User: What is the target, and where does the binder sit on it?

Reply: It is an HU family DNA-binding protein from Bacteroidota. The binder, a 68-residue minibinder with three helices, covers a largely hydrophobic surface formed by the target's helices and strands, with polar and charged groups around the edge.

User: Here is the target sequence: MKNKDLLDEVSKRTGLSQEATSELADRLTALITKHLSLDEPVSIQGFGTFEVKKRKERLSVNPTTGVKWLIPPKWVPSFKVGPTLKEKIKQLNP

And here is the starting binder: QNMSPGEMALMTMLERVQFISELSPEKGKELAQTLLNVMEKTKESEEAAFEAMNNFGKKMLEMFDELQ

Predicted structure:
Amino acid sequence: MKNKDLLDEVSKRTGLSQEATSELADRLTALITKHLSLDEPVSIQGFGTFEVKKRKERLSVNPTTGVKWLIPPKWVPSFKVGPTLKEKIKQLNP
Amino acid sequence: QNMSPGEMALMTMLERVQFISELSPEKGKELAQTLLNVMEKTKESEEAAFEAMNNFGKKMLEMFDELQ
Repeated sequence: MKNKDLLDEVSKRTGLSQEATSELADRLTALITKHLSLDEPVSIQGFGTFEVKKRKERLSVNPTTGVKWLIPPKWVPSFKVGPTLKEKIKQLNP
Repeated sequence: QNMSPGEMALMTMLERVQFISELSPEKGKELAQTLLNVMEKTKESEEAAFEAMNNFGKKMLEMFDELQ
């Protein structure tokens, strides 16, 4: 399910226009992306922690040609669900 | 489809609103309004937005307990 579909449901449930809802969502995503880009984890009490992890540099090879190239290190986003939320979800979805 | 880290975080929050909404439309509406409040707080300050985000998380956990 795309973020747009989920935002449309929020718009419908709250009565805010889709345009206004999308504009507000862009502000929040930009804020979170800014902090994660600076290696500043974003924690939400009861939810978990959004962070970025550095994937190490590695060597790759084209299996057809045998040509090797270096895959540079990069930051990948990660979410670590908090134990409280994880347990409560299990209780509602046995 | 390359989502920014912030878009992934928002998607996670939106999925929880949808999950609650499917169990209780009334609680789902309240939680959706709380999420919009988080977004509105970004206009005030980063600190206000993060504080509201924690309130969103607390409210969602309370709703899970109420749905048990």

How are replacements judged?

Reply: Every structure and outcome here is computed, with the predicted interface as the basis for comparison, and nothing is measured. Each round alters the reference, the best binder so far, which stays the same unless a variant outranks it.

User: What does M39V+K58Y do?

Reply: M39, in the binder's second helix, lies against target L24, A25 and L28, while K58, in the third, touches target Q45. The predicted effect is strongly negative. Y58 still meets Q45, but V39 trades A25 and L28 for E23 and R27, and binder S21 loses its hydrogen bond to target R13. Short, branched valine may fill the hydrophobic patch poorly, though its effect isn't isolated.

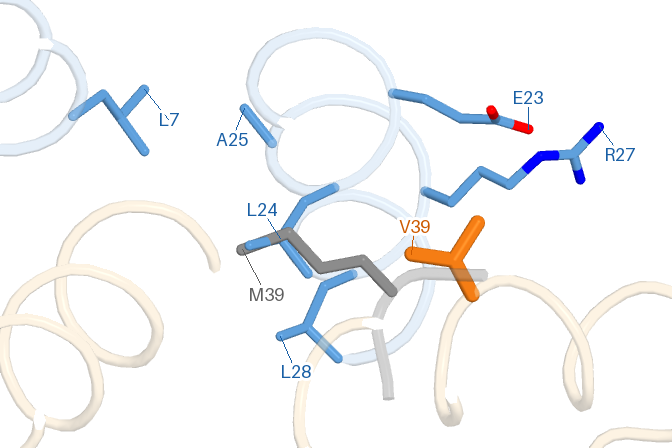
M39V is shown near target L24, A25, R27 and L28, with the old side chain gray, the new one orange and target residues blue. Here and below, any dashes link polar atoms that lie close in one sampled model; the text counts only contacts that most of the models share.

User: How about M13K?

Reply: M13, in the binder's first helix, rests against target F47. Predicted affinity decreases sharply, and the variant cannot be placed on the target with confidence. The likely cause is the cost of burying a charge among hydrophobic side chains.

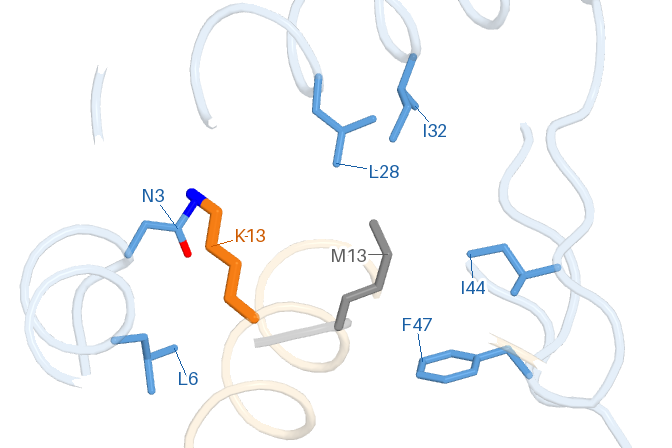
M13K is overlaid on the reference pose, near target L28, I32, I44 and F47.

User: And K58E?

Reply: Binder K58 touches only Q45 on the target. Reversing the charge leaves the ranking about the same. E58 forms a hydrogen bond to Q45, which probably adds little where water competes for the same groups.

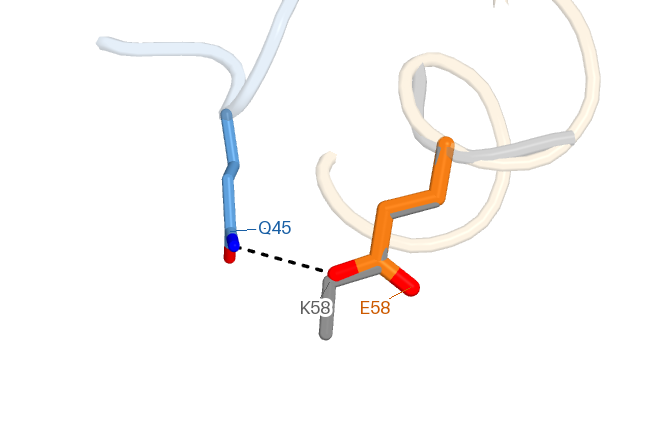
K58E is shown beside target Q45.

User: What happens with M8F?

Reply: M8, early in the first helix, contacts target P77. Predicted affinity increases, and this variant becomes the reference. F8 keeps P77 and also reaches target F50, S78 and F79. A broad, rigid ring plausibly covers this aromatic patch on the strands better than a flexible methionine.

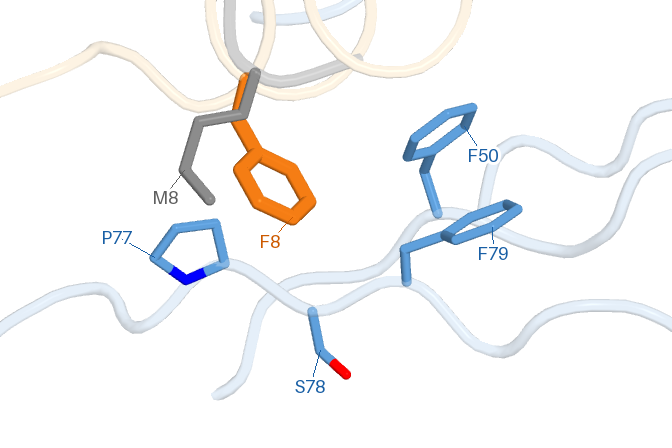
M8F is shown with target F50, P77, S78 and F79.

User: What about F19L+M39S?

Reply: F19, in the first helix, leans on target L92, and M39 covers target L24, A25 and L28. The pair ranks lower. L19 only grazes N93, while S39 touches L24 and R27, and binder T42 loses a backbone hydrogen bond to R27. Both replacements give up hydrophobic contact, so either could be responsible.

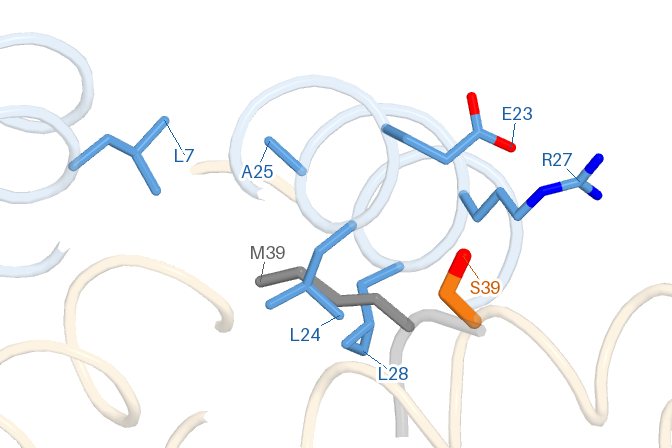
M39S is shown near target L24, A25, R27 and L28.

User: Does Q33H change anything?

Reply: Q33, in the second helix, sits against target T14. The predicted effect is neutral. H33 makes the same contact, suggesting that this edge position accepts either polar side chain.

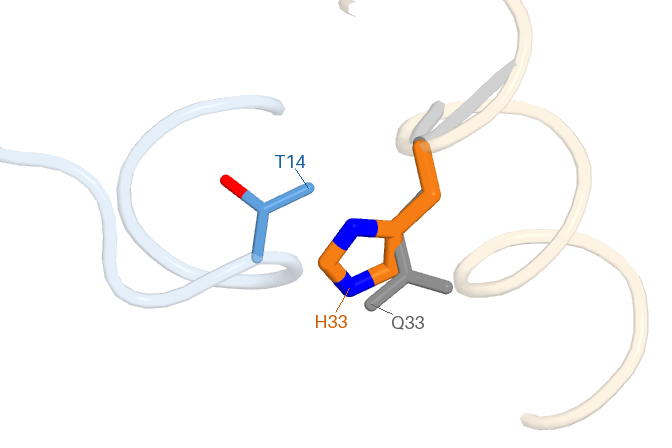
Q33H is shown next to target T14.

User: How does T12A+L36Q fare?

Reply: T12, in the first helix, meets target F47, F50 and F79. L36, in the second, meets target V10, T14 and L16. Predicted affinity decreases. A12 retains only F50, and Q36 loses V10. Alanine may leave the aromatic cluster underfilled, and glutamine brings an amide to a mostly nonpolar spot, but their shares can't be separated.

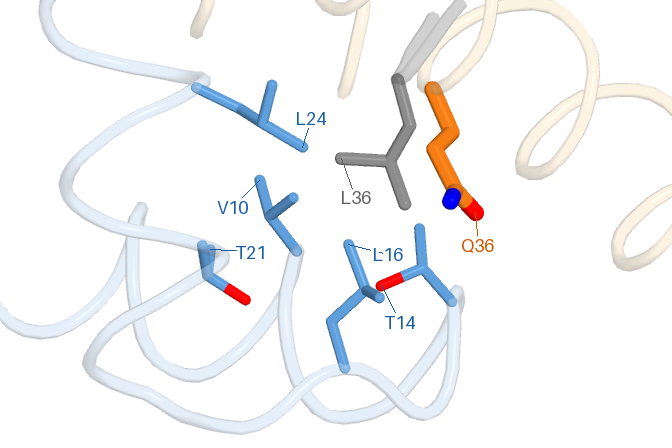
L36Q is shown with target V10, T14, L16, T21 and L24.

User: And E40W?

Reply: E40, in the second helix, touches target L24. The variant ranks about level with the reference. W40 also touches just L24, so the large ring appears to find no further surface to cover.

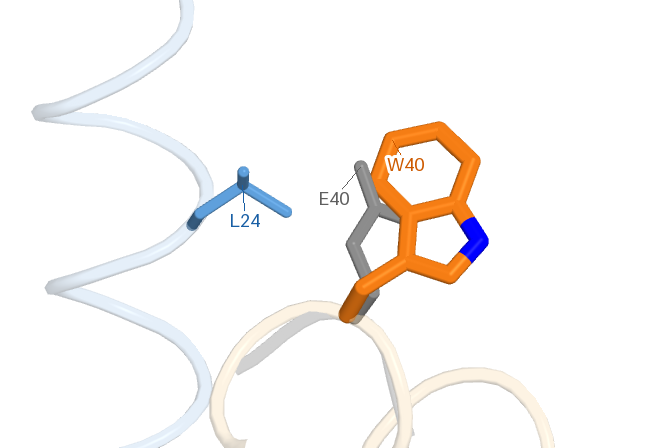
E40W is shown beside target L24.

User: What comes of A9V+T12D?

Reply: In the first helix, A9 nestles against target I32 and F50, and T12 against target F47, F50 and F79. The predicted effect is negative. V9 keeps its partners, but D12 holds only F50, and binder F8 loses S78 and F79. A carboxylate probably suits this aromatic cluster poorly, although crowding by valine could also contribute.

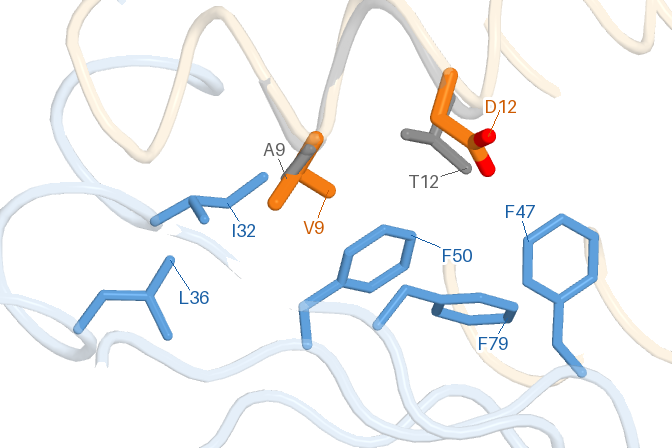
A9V+T12D is shown among target I32, L36, F47, F50 and F79.

User: What does T42W do?

Reply: T42, in the second helix, hydrogen-bonds to target R27, with one bond involving backbone, and touches R27 and L28. This variant ranks far lower. W42 lies against R27 and L31, but the hydrogen bonds and the L28 contact are gone. The site seems to suit a small hydroxyl-bearing residue much better than a bulky ring.

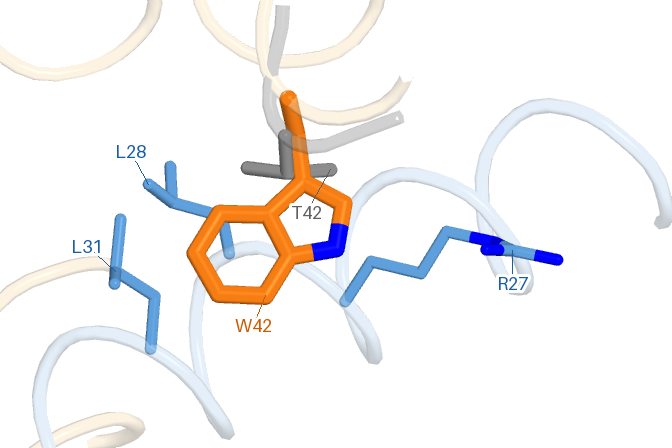
T42W is shown with target R27, L28 and L31.

User: How about M13L+N54Q?

Reply: In the current reference, M13 contacts target I44 and F47. N54, in the third helix, touches target Q45 and hydrogen-bonds to its backbone. The predicted effect is positive, and both replacements are carried forward. L13 meets target F47 and F50, while Q54 bonds to the backbone of both S43 and Q45. Leucine keeps the position hydrophobic, and the longer amide seems to reach further along the strand, but neither can be credited alone.

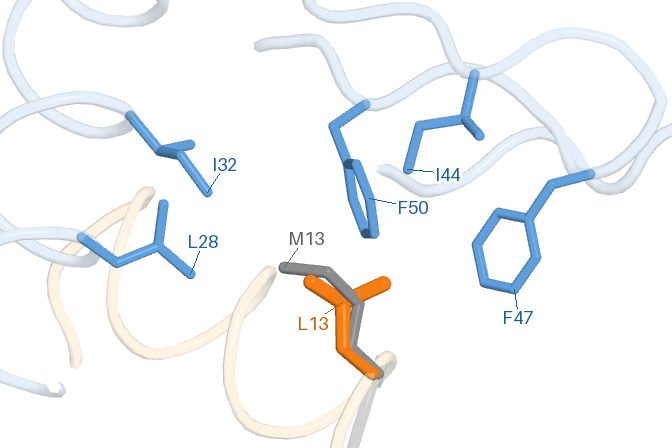
M13L is shown among target L28, I32, I44, F47 and F50.

User: And L61I?

Reply: L61, in the third helix, contacts target G46, L85 and K88. Predicted affinity is essentially unchanged. I61 exchanges G46 for T84 and keeps the others, so the two similarly sized side chains apparently serve equally well.

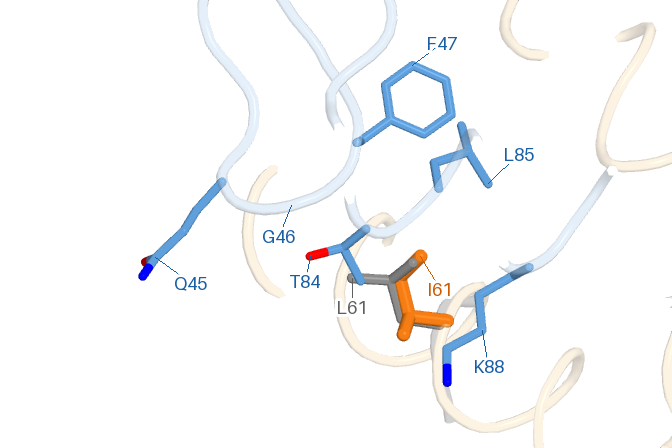
L61I is shown near target G46, T84, L85 and K88.

User: What happens with L10R+D65E?

Reply: L10, in the first helix, touches target A25, and D65, in the third, forms a salt bridge with target K88. The predicted effect is strongly negative, with no reliable binding pose emerging. Since E65 keeps the negative charge, arginine at a hydrophobic contact is the likelier culprit, but that remains an inference.

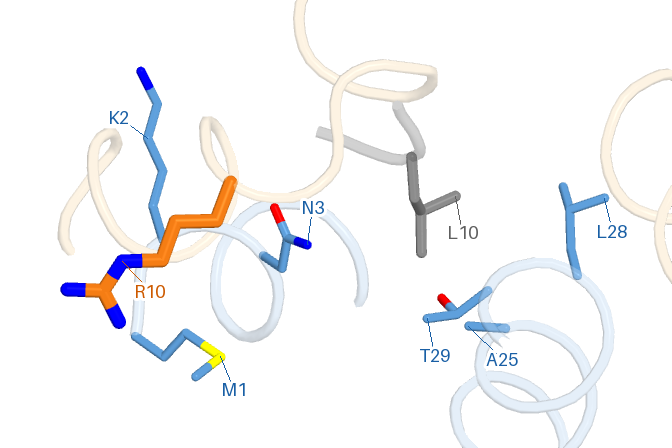
L10R is overlaid on the reference pose, near target N3, A25, L28 and T29.

User: What about L10F+E40K?

Reply: L10 touches target A25, and E40 touches target L24. Together the replacements rank lower. F10 reaches L7, A25 and L28, and K40 stays on L24, but binder E7 loses its backbone hydrogen bond to target N3, and binder E15 its salt bridge with target K2. The ring may nudge the first helix aside. Position 40 tolerates tryptophan, but that doesn't clear lysine.

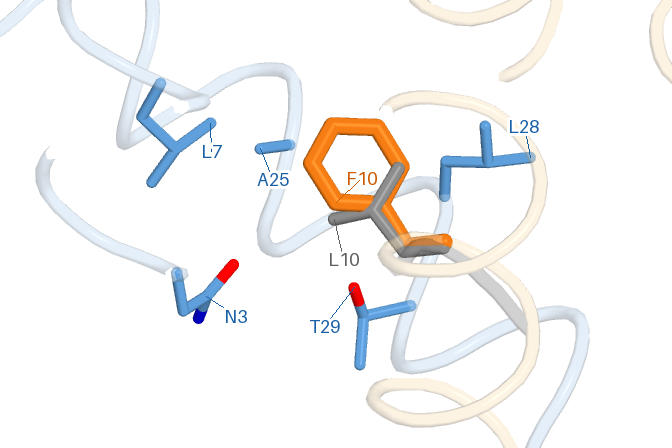
L10F is shown with target N3, L7, A25, L28 and T29.

User: How does G57N fare?

Reply: G57, in the third helix, makes only faint contact with target I44. Predicted affinity decreases steeply, even though N57 touches I44 and F47 and hydrogen-bonds to the Q45 backbone. The new contacts don't explain the drop. Possibly glycine lets the helix sit close to the target, leaving little room for a polar side chain.

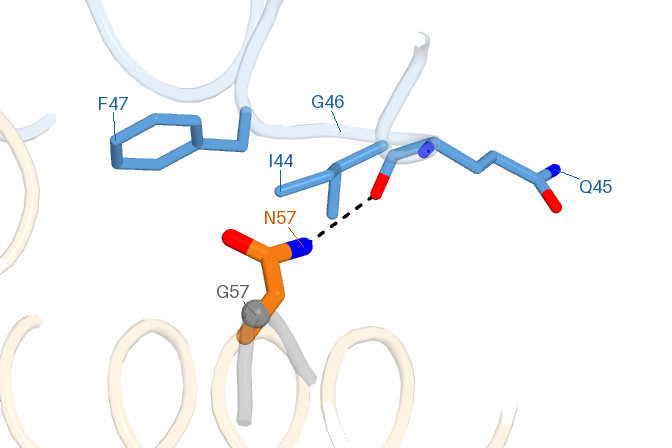
G57N is shown beside target I44, Q45, G46 and F47.

User: And M60A?

Reply: M60, in the third helix, spans target F47 and L85. The ranking hardly moves. A60 keeps only F47, but binder F56 now touches F47 too, which may make up for the missing bulk.

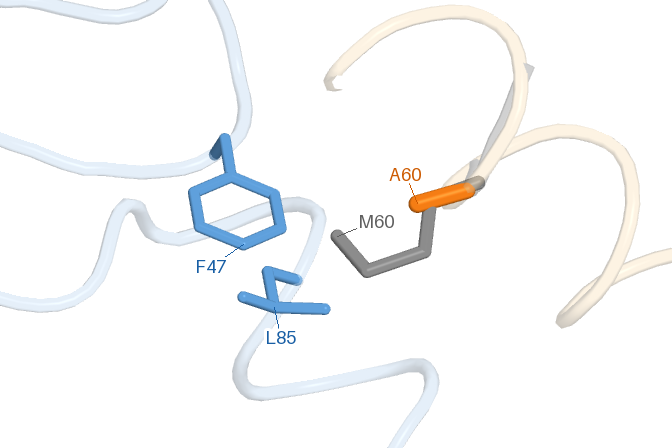
M60A is shown with target F47 and L85.

User: What does G6E+E46L do?

Reply: G6, in the first helix, makes a backbone hydrogen bond with target T33. E46, in the third, touches target L31, forms a salt bridge with K34 and hydrogen-bonds to H35. The variant ranks far below the reference, and its placement on the target is uncertain. Glutamate may not fit where glycine approaches so closely, and leucine cannot make the polar links of E46. Either might be enough.

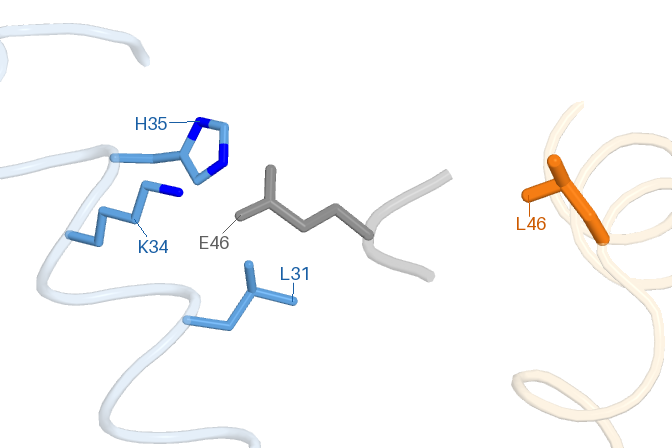
E46L is overlaid on the reference pose, beside target L31, K34 and H35.

User: How about T12H?

Reply: T12 now contacts target F50 and F79. Predicted affinity increases, making this the new reference. H12 has the same partners, so the contacts alone don't account for the gain. Its ring may fit against the phenylalanines more fully than threonine does, which is consistent with the lower ranks of the pairs containing alanine or aspartate here.

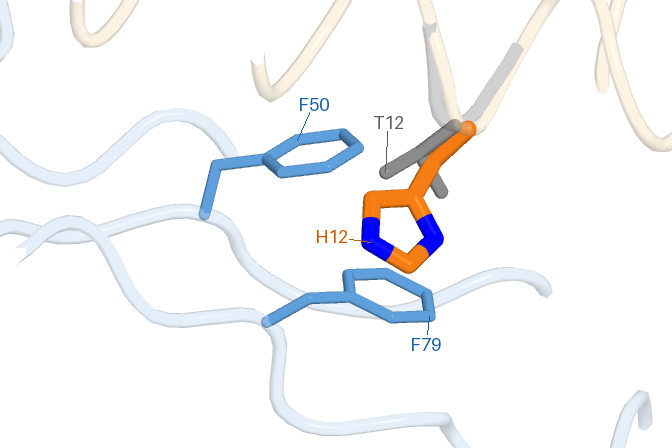
T12H is shown with target F50 and F79.

User: What comes of E15K+F64I?

Reply: E15, in the first helix, touches target K2 and forms a salt bridge with it. F64, in the third, contacts target L85, K88, I89 and L92. The predicted effect is roughly neutral. K15 loses the bridge and just brushes L6, while I64 keeps only K88 and L92. The lost contacts may be peripheral, though the result doesn't show why they cost so little.

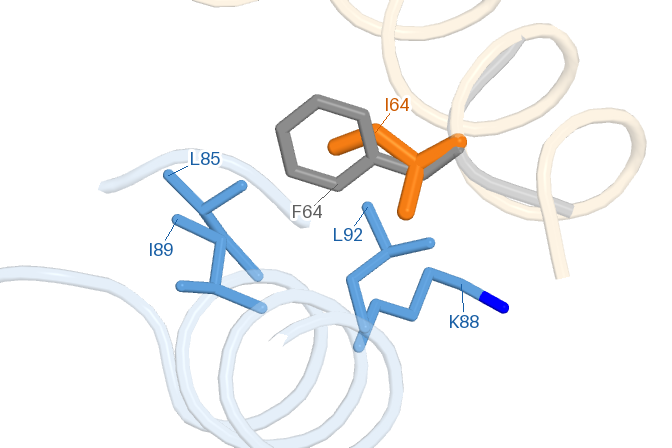
F64I is shown near target L85, K88, I89 and L92.

User: Which design is best overall?

Reply: The one carrying M8F+T12H+M13L+N54Q. It ranks far higher than the starting binder, and its interface is predicted with confidence.

Its sequence is: QNMSPGEFALMHLLERVQFISELSPEKGKELAQTLLNVMEKTKESEEAAFEAMQNFGKKMLEMFDELQ

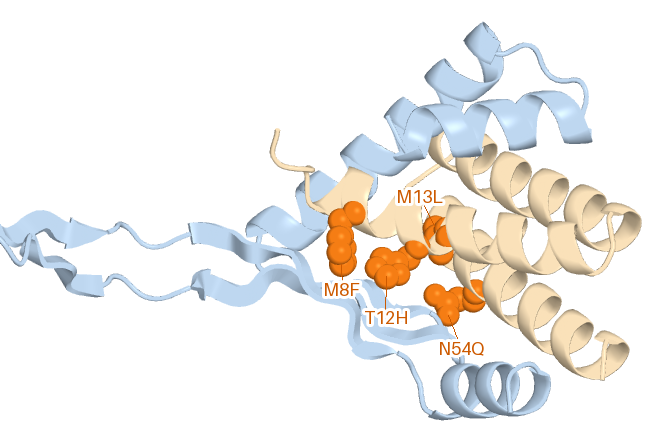
The final complex is shown with the target pale blue, the binder pale orange and the side chains that differ from the start as orange spheres.

User: So what does this target want from a binder?

Reply: The predictions favor close coverage of the aromatic patch formed by target F47, F50 and F79, with phenylalanine at binder position 8, histidine at 12 and an uncharged hydrophobic residue such as leucine at 13. They also support keeping L10, L36 and M39 against the target's helices and F19 against target L92, although that evidence comes from paired replacements.

Among polar contacts, they favor threonine at binder position 42 for target R27. With less certainty, they favor glutamate at 46 for target K34 and H35, and glutamine at 54 for the backbone of target S43 and Q45. Glycine is the preferred choice at 57, and probably at 6.

Binder positions 33, 40, 58, 60 and 61 each accept an alternative without a predicted gain, as do 15 and 64 together. The predictions argue against charges in the hydrophobic center, short side chains at 39 and added bulk at close approaches. Extra contacts alone are a poor guide, since both F10 and N57 add them in variants that rank lower.